Nanobody substitutions at the surface of a cyanobacterial thioesterase

The surface this nanobody covers on its target, a thioesterase from Cyanophyceae, is made of beta strands and a neighbouring helix, with hydrophobic side chains lying among polar and charged ones. All structures and binding outcomes here are computed rather than measured, and may be mistaken.

Target sequence: MRETWFIYPVQVYPQDTDYAGVAWHGSYIHWLERARVAWLQGRGLNFSDLVAAGCDLPVVDVAIRYYKPIFLGEEILVKARPRPRQGVRLVWDYELTRQAERVCTATVALAPLERSTGKLYRRLPDLLAQVLDA

Starting nanobody: QVQLQESGGGLVQPGGSLRLSCAASGFTVNDYYMYWVRQAPGEGREWVSVIFKNSDRTYYADSVKGRFTIARDNVKNTLYLLMDSLKSDDTAVYYCAALEAPRGPLILIFHWGQGTQVTVSS

Predicted complex (target, then binder):
Amino acid sequence: MRETWFIYPVQVYPQDTDYAGVAWHGSYIHWLERARVAWLQGRGLNFSDLVAAGCDLPVVDVAIRYYKPIFLGEEILVKARPRPRQGVRLVWDYELTRQAERVCTATVALAPLERSTGKLYRRLPDLLAQVLDA
Amino acid sequence: QVQLQESGGGLVQPGGSLRLSCAASGFTVNDYYMYWVRQAPGEGREWVSVIFKNSDRTYYADSVKGRFTIARDNVKNTLYLLMDSLKSDDTAVYYCAALEAPRGPLILIFHWGQGTQVTVSS
Repeated sequence: MRETWFIYPVQVYPQDTDYAGVAWHGSYIHWLERARVAWLQGRGLNFSDLVAAGCDLPVVDVAIRYYKPIFLGEEILVKARPRPRQGVRLVWDYELTRQAERVCTATVALAPLERSTGKLYRRLPDLLAQVLDA
Repeated sequence: QVQLQESGGGLVQPGGSLRLSCAASGFTVNDYYMYWVRQAPGEGREWVSVIFKNSDRTYYADSVKGRFTIARDNVKNTLYLLMDSLKSDDTAVYYCAALEAPRGPLILIFHWGQGTQVTVSS
């Protein structure tokens, strides 16, 4: 079953932009993270649950393709969904849209680690699997 | 205490219409991004629509665009989903959800209702 898009709305504020009112590349990374965290929380997994389980979710890859600039005062939609899982690596697809126009695409890959050992899990922890494989 | 209670679901024929309501207490619906989400048996959740906080701006999933309308009544503190031209594929439990303003960079909280069943069948 293909996951549907989660919609995370973003209002573009001055702190998201450069002096010309154009969103700078770091703002995109923040928006992608917030959408991913909101998706997980919406499925019942808070970041604090991961911390309590000793599970870290470092990002290991980010790829962003910019098609159109995003300007101060705009409202955009961050569309986010996880890819079907292969092993323990988590990959997320994103599309950013303004008024139905696609302005950016991205992928983010995360590699769950056990904090106490610093090693990759051999199997995805149950708390992640319950949310991502549902 | 934040609470959301959906109502208005039921059995409807294809092509029919329904209005779902989501009564909110413990917060003001206009201050939150408010969502309708649906889940058919054995499927993942589908984010159907959102209405923006402090705004009339809305978004719809492609599967419902043109047929569904999300609306907010700030006097009654109630969210609505007006569903027209219903199809069998619209059969699902429908939930309303409120996305709380972030309490920190990694603390994002959805508040969920209990859901209301919509069944589209001849």

Numbering runs sequentially along each chain, without an antibody scheme. At the start, the binder's CDR1 and CDR2 loops face the target's strands around Ile7, Pro9, Glu75 and Leu77, while CDR3 lies along the target's helix from Glu33 to Gly42. Each step alters the best design so far and is compared with it.

1. Q: Binder Arg57, in CDR2, forms a salt bridge with target Glu75 and hydrogen-bonds to its backbone. Binder Leu108, in CDR3, rests against target Arg34, Val37 and Ala38. What does Arg57Asn + Leu108Val do?

A: The modelled interface improves greatly, and both substitutions are carried forward. Asn57 hydrogen-bonds to Glu75, while the shorter Val108 keeps Val37 and Ala38 but loses Arg34. Binder Tyr33 and Phe52 also reach target Gln11. A compact amide may let these loops settle against the strands, but this step cannot separate the two substitutions.

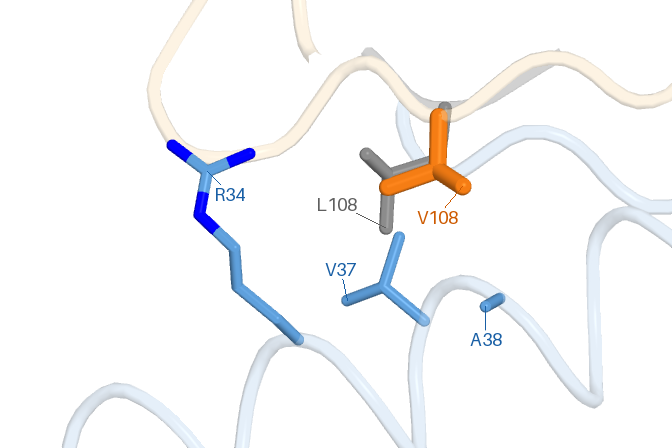
Leu108Val beside target Arg34, Val37 and Ala38, with the old side chain gray, the new one orange and target residues blue. In every panel, a dashed line is a polar contact in that particular model; only those that persist from model to model count as bonds in the text.

2. Q: In CDR1, Tyr33 touches target Pro9 and hydrogen-bonds to target Gln11; in CDR3, Leu106 contacts target Glu33 and Phe47. How does Tyr33Thr + Leu106Ile fare?

A: It ranks lower and is dropped. Thr33 retains only Pro9, and Ile106 trades Phe47 for target Val37. Binder Phe52 and Lys53 also lose Gln11. Threonine is probably too short to replace the tyrosine, though either substitution could be responsible.

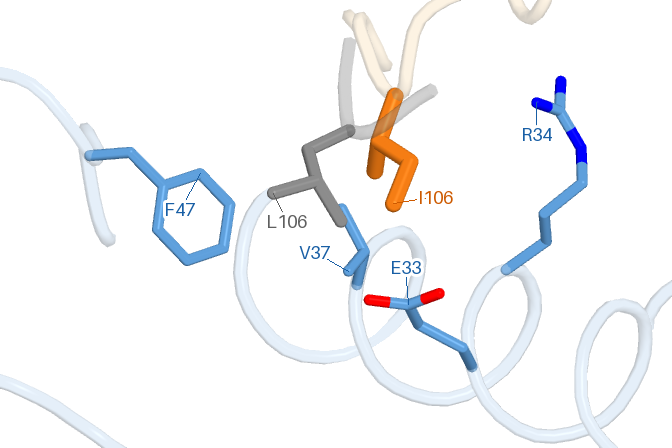
Leu106Ile with target Glu33, Arg34, Val37 and Phe47.

3. Q: Ser55, in CDR2, hydrogen-bonds to target Glu75. What follows from Ser55Gly?

A: The modelled interface deteriorates sharply, so serine stays. Glycine makes no lasting contact, and binder Tyr33 and Phe52 let go of target Gln11. The serine hydroxyl, a good donor to a carboxylate, may help hold the surrounding loops in position.

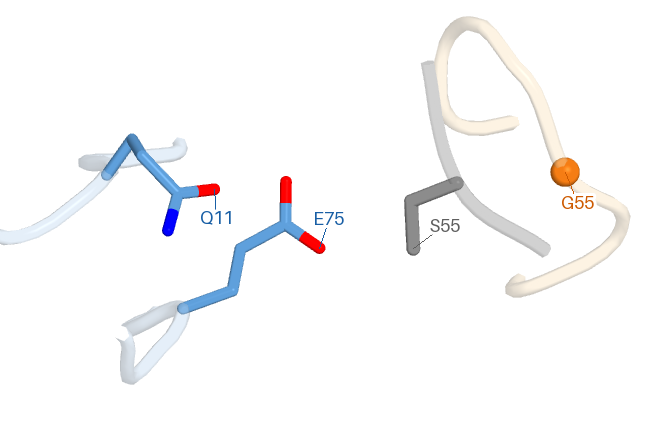
Ser55Gly with target Gln11 and Glu75.

4. Q: Starting from that same serine and its bond to target Glu75, what about Ser55Thr?

A: This is predicted to be deleterious and is set aside. Thr55 only grazes Glu75, and binder Tyr33 loses target Gln11. Threonine has a hydroxyl, but its extra methyl may prevent it from pointing the way serine's does.

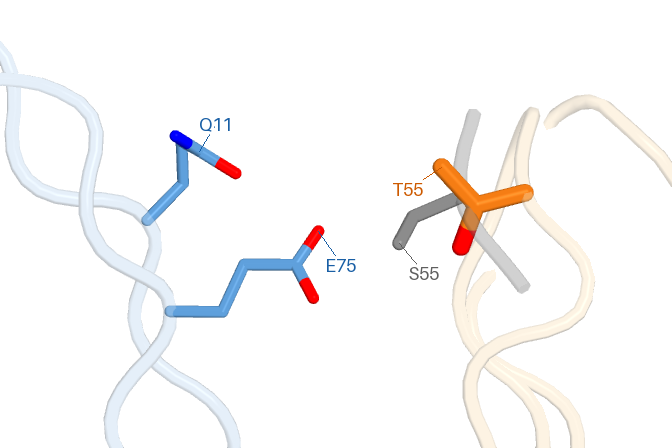
Ser55Thr with target Gln11 and Glu75.

5. Q: Val50, in CDR2, lightly brushes target Ile7, Pro9 and Leu77. Phe110, in CDR3, lies against target Phe6, Ala38 and Gly42, with a backbone hydrogen bond to target Gln41. Where does Val50Leu + Phe110Asn rank?

A: The pair is predicted to be roughly neutral and is not kept. Leu50 meets Pro9, as does binder Leu99, while Asn110 has no stable partner and other CDR3 contacts with the helix fall away. A gain on the strands might offset a loss on the helix, but neither substitution is tested alone.

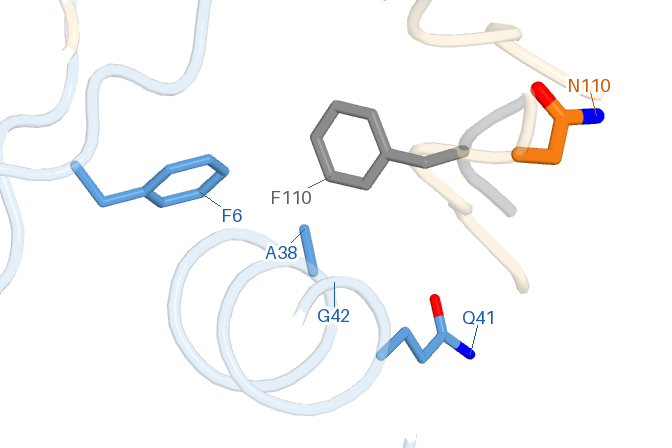
Phe110Asn with target Phe6, Ala38, Gln41 and Gly42.

6. Q: Tyr59, in CDR2, covers target Ile7 and Leu77. What happens with Tyr59Leu?

A: The design ranks far lower, and tyrosine remains. The binder can no longer be placed reliably, so its new contacts are unknown. A broad ring plausibly spans these two aliphatic side chains in a way that leucine cannot, despite being hydrophobic.

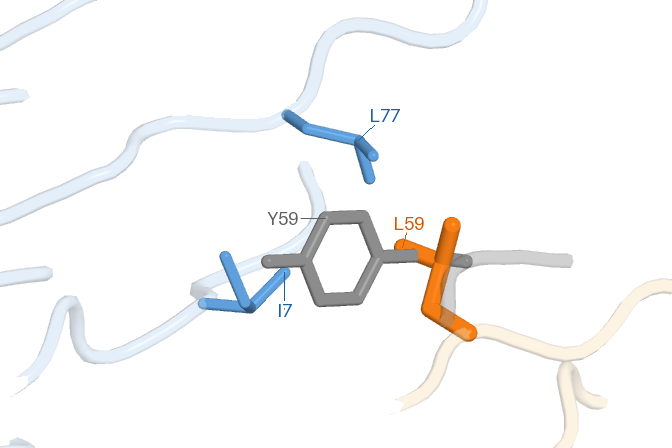
Tyr59Leu with target Ile7 and Leu77.

7. Q: With binder Tyr59 on target Ile7 and Leu77, and binder Leu106 on target Glu33 and Phe47, what comes of Tyr59Ile + Leu106Met?

A: It is predicted to be strongly deleterious and is discarded. Again the binding arrangement is uncertain. Losing the ring at position 59 could be enough, given step 6, and methionine's own effect cannot be judged.

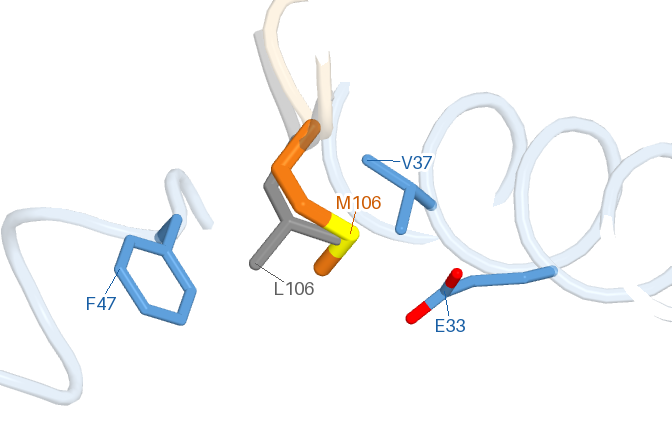
Leu106Met with target Glu33, Val37 and Phe47.

8. Q: Phe52, in CDR2, sits among target Pro9, Gln11, Glu75 and Leu77. How does the interface respond to Phe52Trp?

A: The modelled interface deteriorates greatly, so phenylalanine is retained. Trp52 keeps Pro9, Glu75 and Leu77 but misses Gln11, which also loses its hydrogen bonds to binder Tyr33 and Lys53. The larger ring may displace its neighbours from that glutamine.

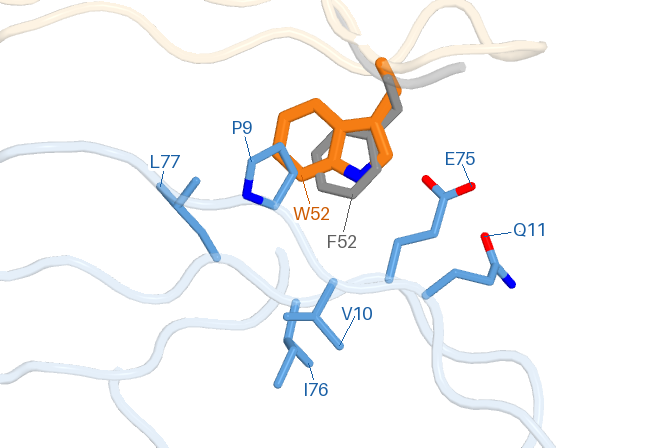
Phe52Trp with target Pro9, Gln11, Glu75, Leu77 and their neighbours.

9. Q: Leu99, in CDR3, leans on target Tyr8. What is the effect of Leu99Trp?

A: The variant ranks much lower and is left behind. No dependable complex emerges to show why, but a bulky indole may not fit the space that leucine occupies.

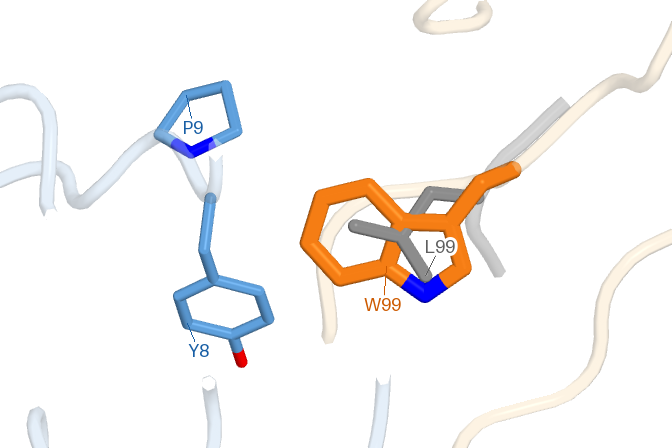
Leu99Trp with target Tyr8 and Pro9.

10. Q: Pro105, in CDR3, makes only glancing contact with target Arg34. What does Pro105Asp bring?

A: It is predicted to be beneficial and joins the best design so far. Binder Asp105, Ala101 and Pro102 all gain backbone hydrogen bonds to Arg34, although some packing is lost, including binder Leu106 against target Phe47. No salt bridge from the aspartate appears. Removing proline's constraint may instead let the loop turn its carbonyls toward the arginine.

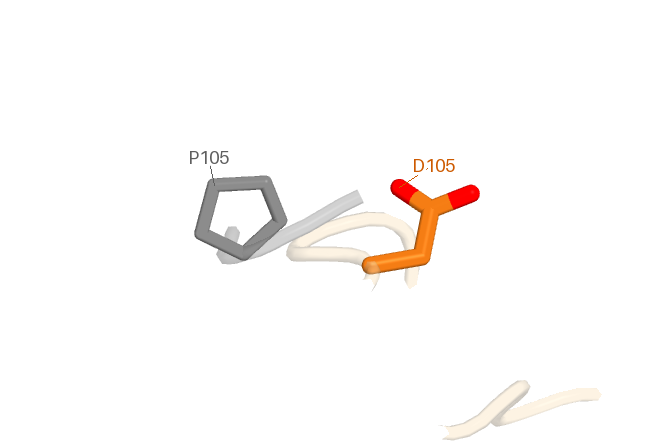
Pro105Asp, with the old binder laid onto the new pose and no target residue near enough to draw.

11. Q: Binder Ser55 still hydrogen-bonds to target Glu75. With Asp105 now in CDR3, what does Ser55Gly do?

A: Once more it ranks far lower, and serine stays. The bond to Glu75 disappears, along with the contacts of binder Tyr33 and Phe52 with target Gln11. The same pattern in two backgrounds supports the idea that this serine helps position its neighbours.

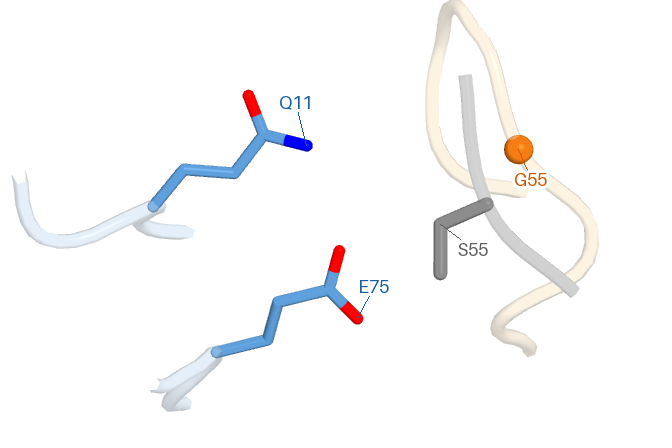
Ser55Gly shown with target Gln11 and Glu75.

12. Q: Binder Val108 touches Val37 and Ala38 on the target's helix. How does Val108Leu compare?

A: The modelled interface improves, and leucine, the starting residue, is carried forward. It contacts target Tyr8, Arg34 and Ala38, so its extra reach seems to link strand and helix. Binder Tyr35 and Val50 also gain packing on the strands. This suggests that Arg57Asn drove the gain in step 1, although CDR3 has changed since then.

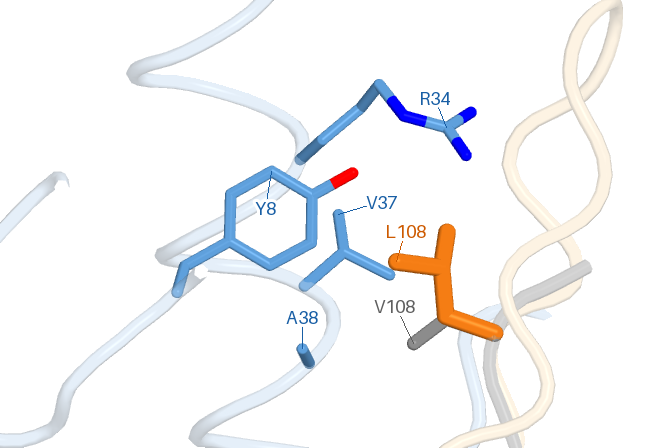
Val108Leu with target Tyr8, Arg34, Val37 and Ala38.

13. Q: Binder Phe110 nestles against target Phe6, Ala38 and Gly42, its backbone bonded to target Gln41. What results from Phe110His?

A: The substitution is predicted to be highly deleterious and is not adopted. His110 holds no consistent contact, and binder Tyr33 loses target Gln11. A smaller, more polar ring probably suits this nonpolar patch poorly, which agrees with the lost contacts of asparagine in step 5.

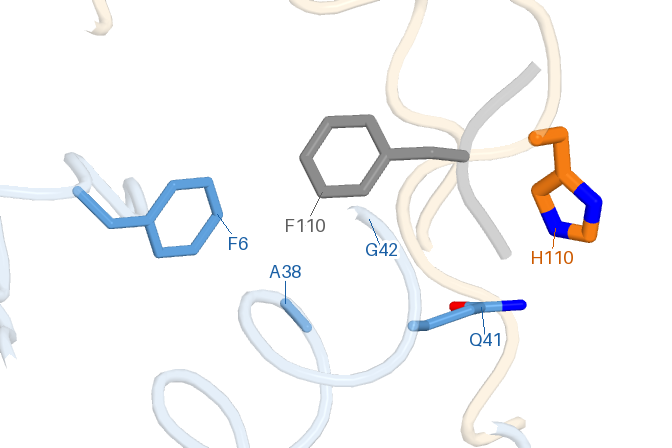
Phe110His with target Phe6, Ala38, Gln41 and Gly42.

14. Q: Binder Leu99 still rests on target Tyr8. What should we expect from Leu99Tyr?

A: This design ranks far lower, so leucine is kept. As with tryptophan, the binder's placement is too uncertain to read contacts from. Together the two results suggest that there is little room here for a large, rigid ring.

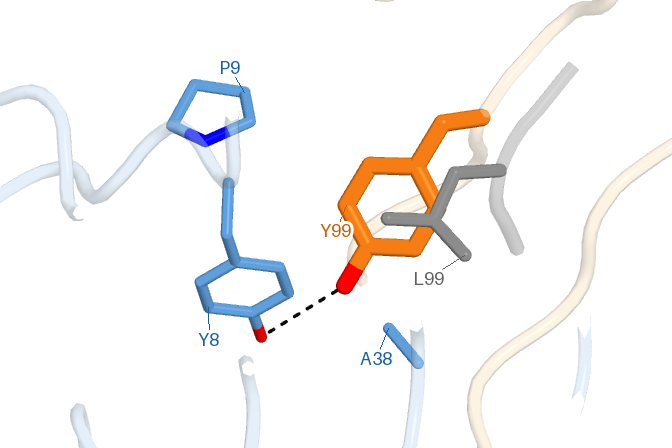
Leu99Tyr with target Tyr8, Pro9 and Ala38.

15. Q: Given the contacts of binder Phe110 with target Phe6, Ala38, Gln41 and Gly42, how does Phe110Tyr fare?

A: The modelled interface deteriorates severely, and phenylalanine stays. Tyr110 keeps the packing partners and hydrogen-bonds to the backbone of Ala38, but loses the bond to Gln41. Binder Leu108 bonds to Gln41 instead and leaves target Tyr8, while binder Ala101 releases target Arg34. These shifts do not clearly explain so large a drop; accommodating the hydroxyl may strain the loop.

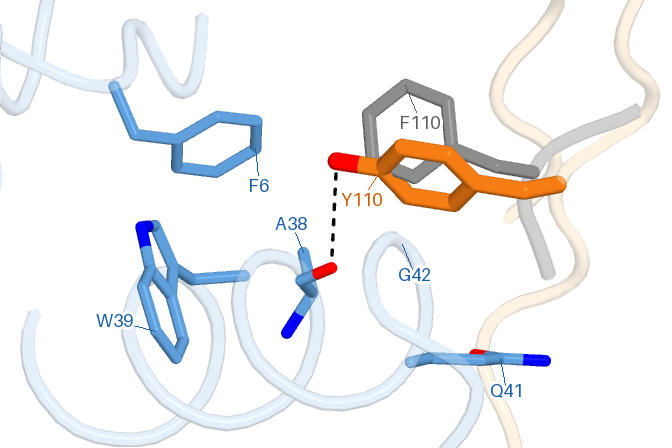
Phe110Tyr with target Phe6, Ala38, Trp39, Gln41 and Gly42.

The best design overall comes from step 12. It differs from the start by Arg57Asn + Pro105Asp, ranks far higher, and has a confidently predicted interface.

Final nanobody: QVQLQESGGGLVQPGGSLRLSCAASGFTVNDYYMYWVRQAPGEGREWVSVIFKNSDNTYYADSVKGRFTIARDNVKNTLYLLMDSLKSDDTAVYYCAALEAPRGDLILIFHWGQGTQVTVSS

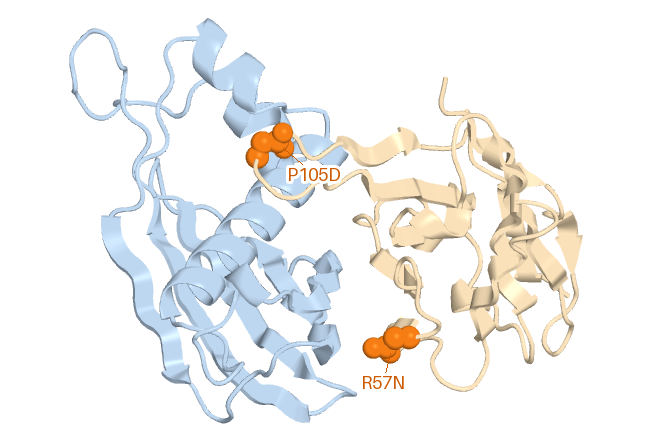
The whole final complex, with the target pale blue, the binder pale orange and the side chains that differ from the start as orange spheres.

On the target's strands, the predictions favor aromatic packing beside small hydrogen-bond donors. Binder Phe52 and Tyr59 cover target Ile7, Pro9 and Leu77, binder Ser55 and Asn57 engage target Glu75, and binder Tyr33 reaches target Gln11, a contact that many lower-ranked variants lose.

Toward the helix, they favor a CDR3 whose backbone can bond to target Arg34, as it does with Asp105, along with well-fitted nonpolar side chains: leucines at binder positions 99 and 108, and phenylalanine at 110. They argue against glycine or threonine at 55, tryptophan at 52, aliphatic replacements at 59, large aromatics at 99 and polar rings at 110.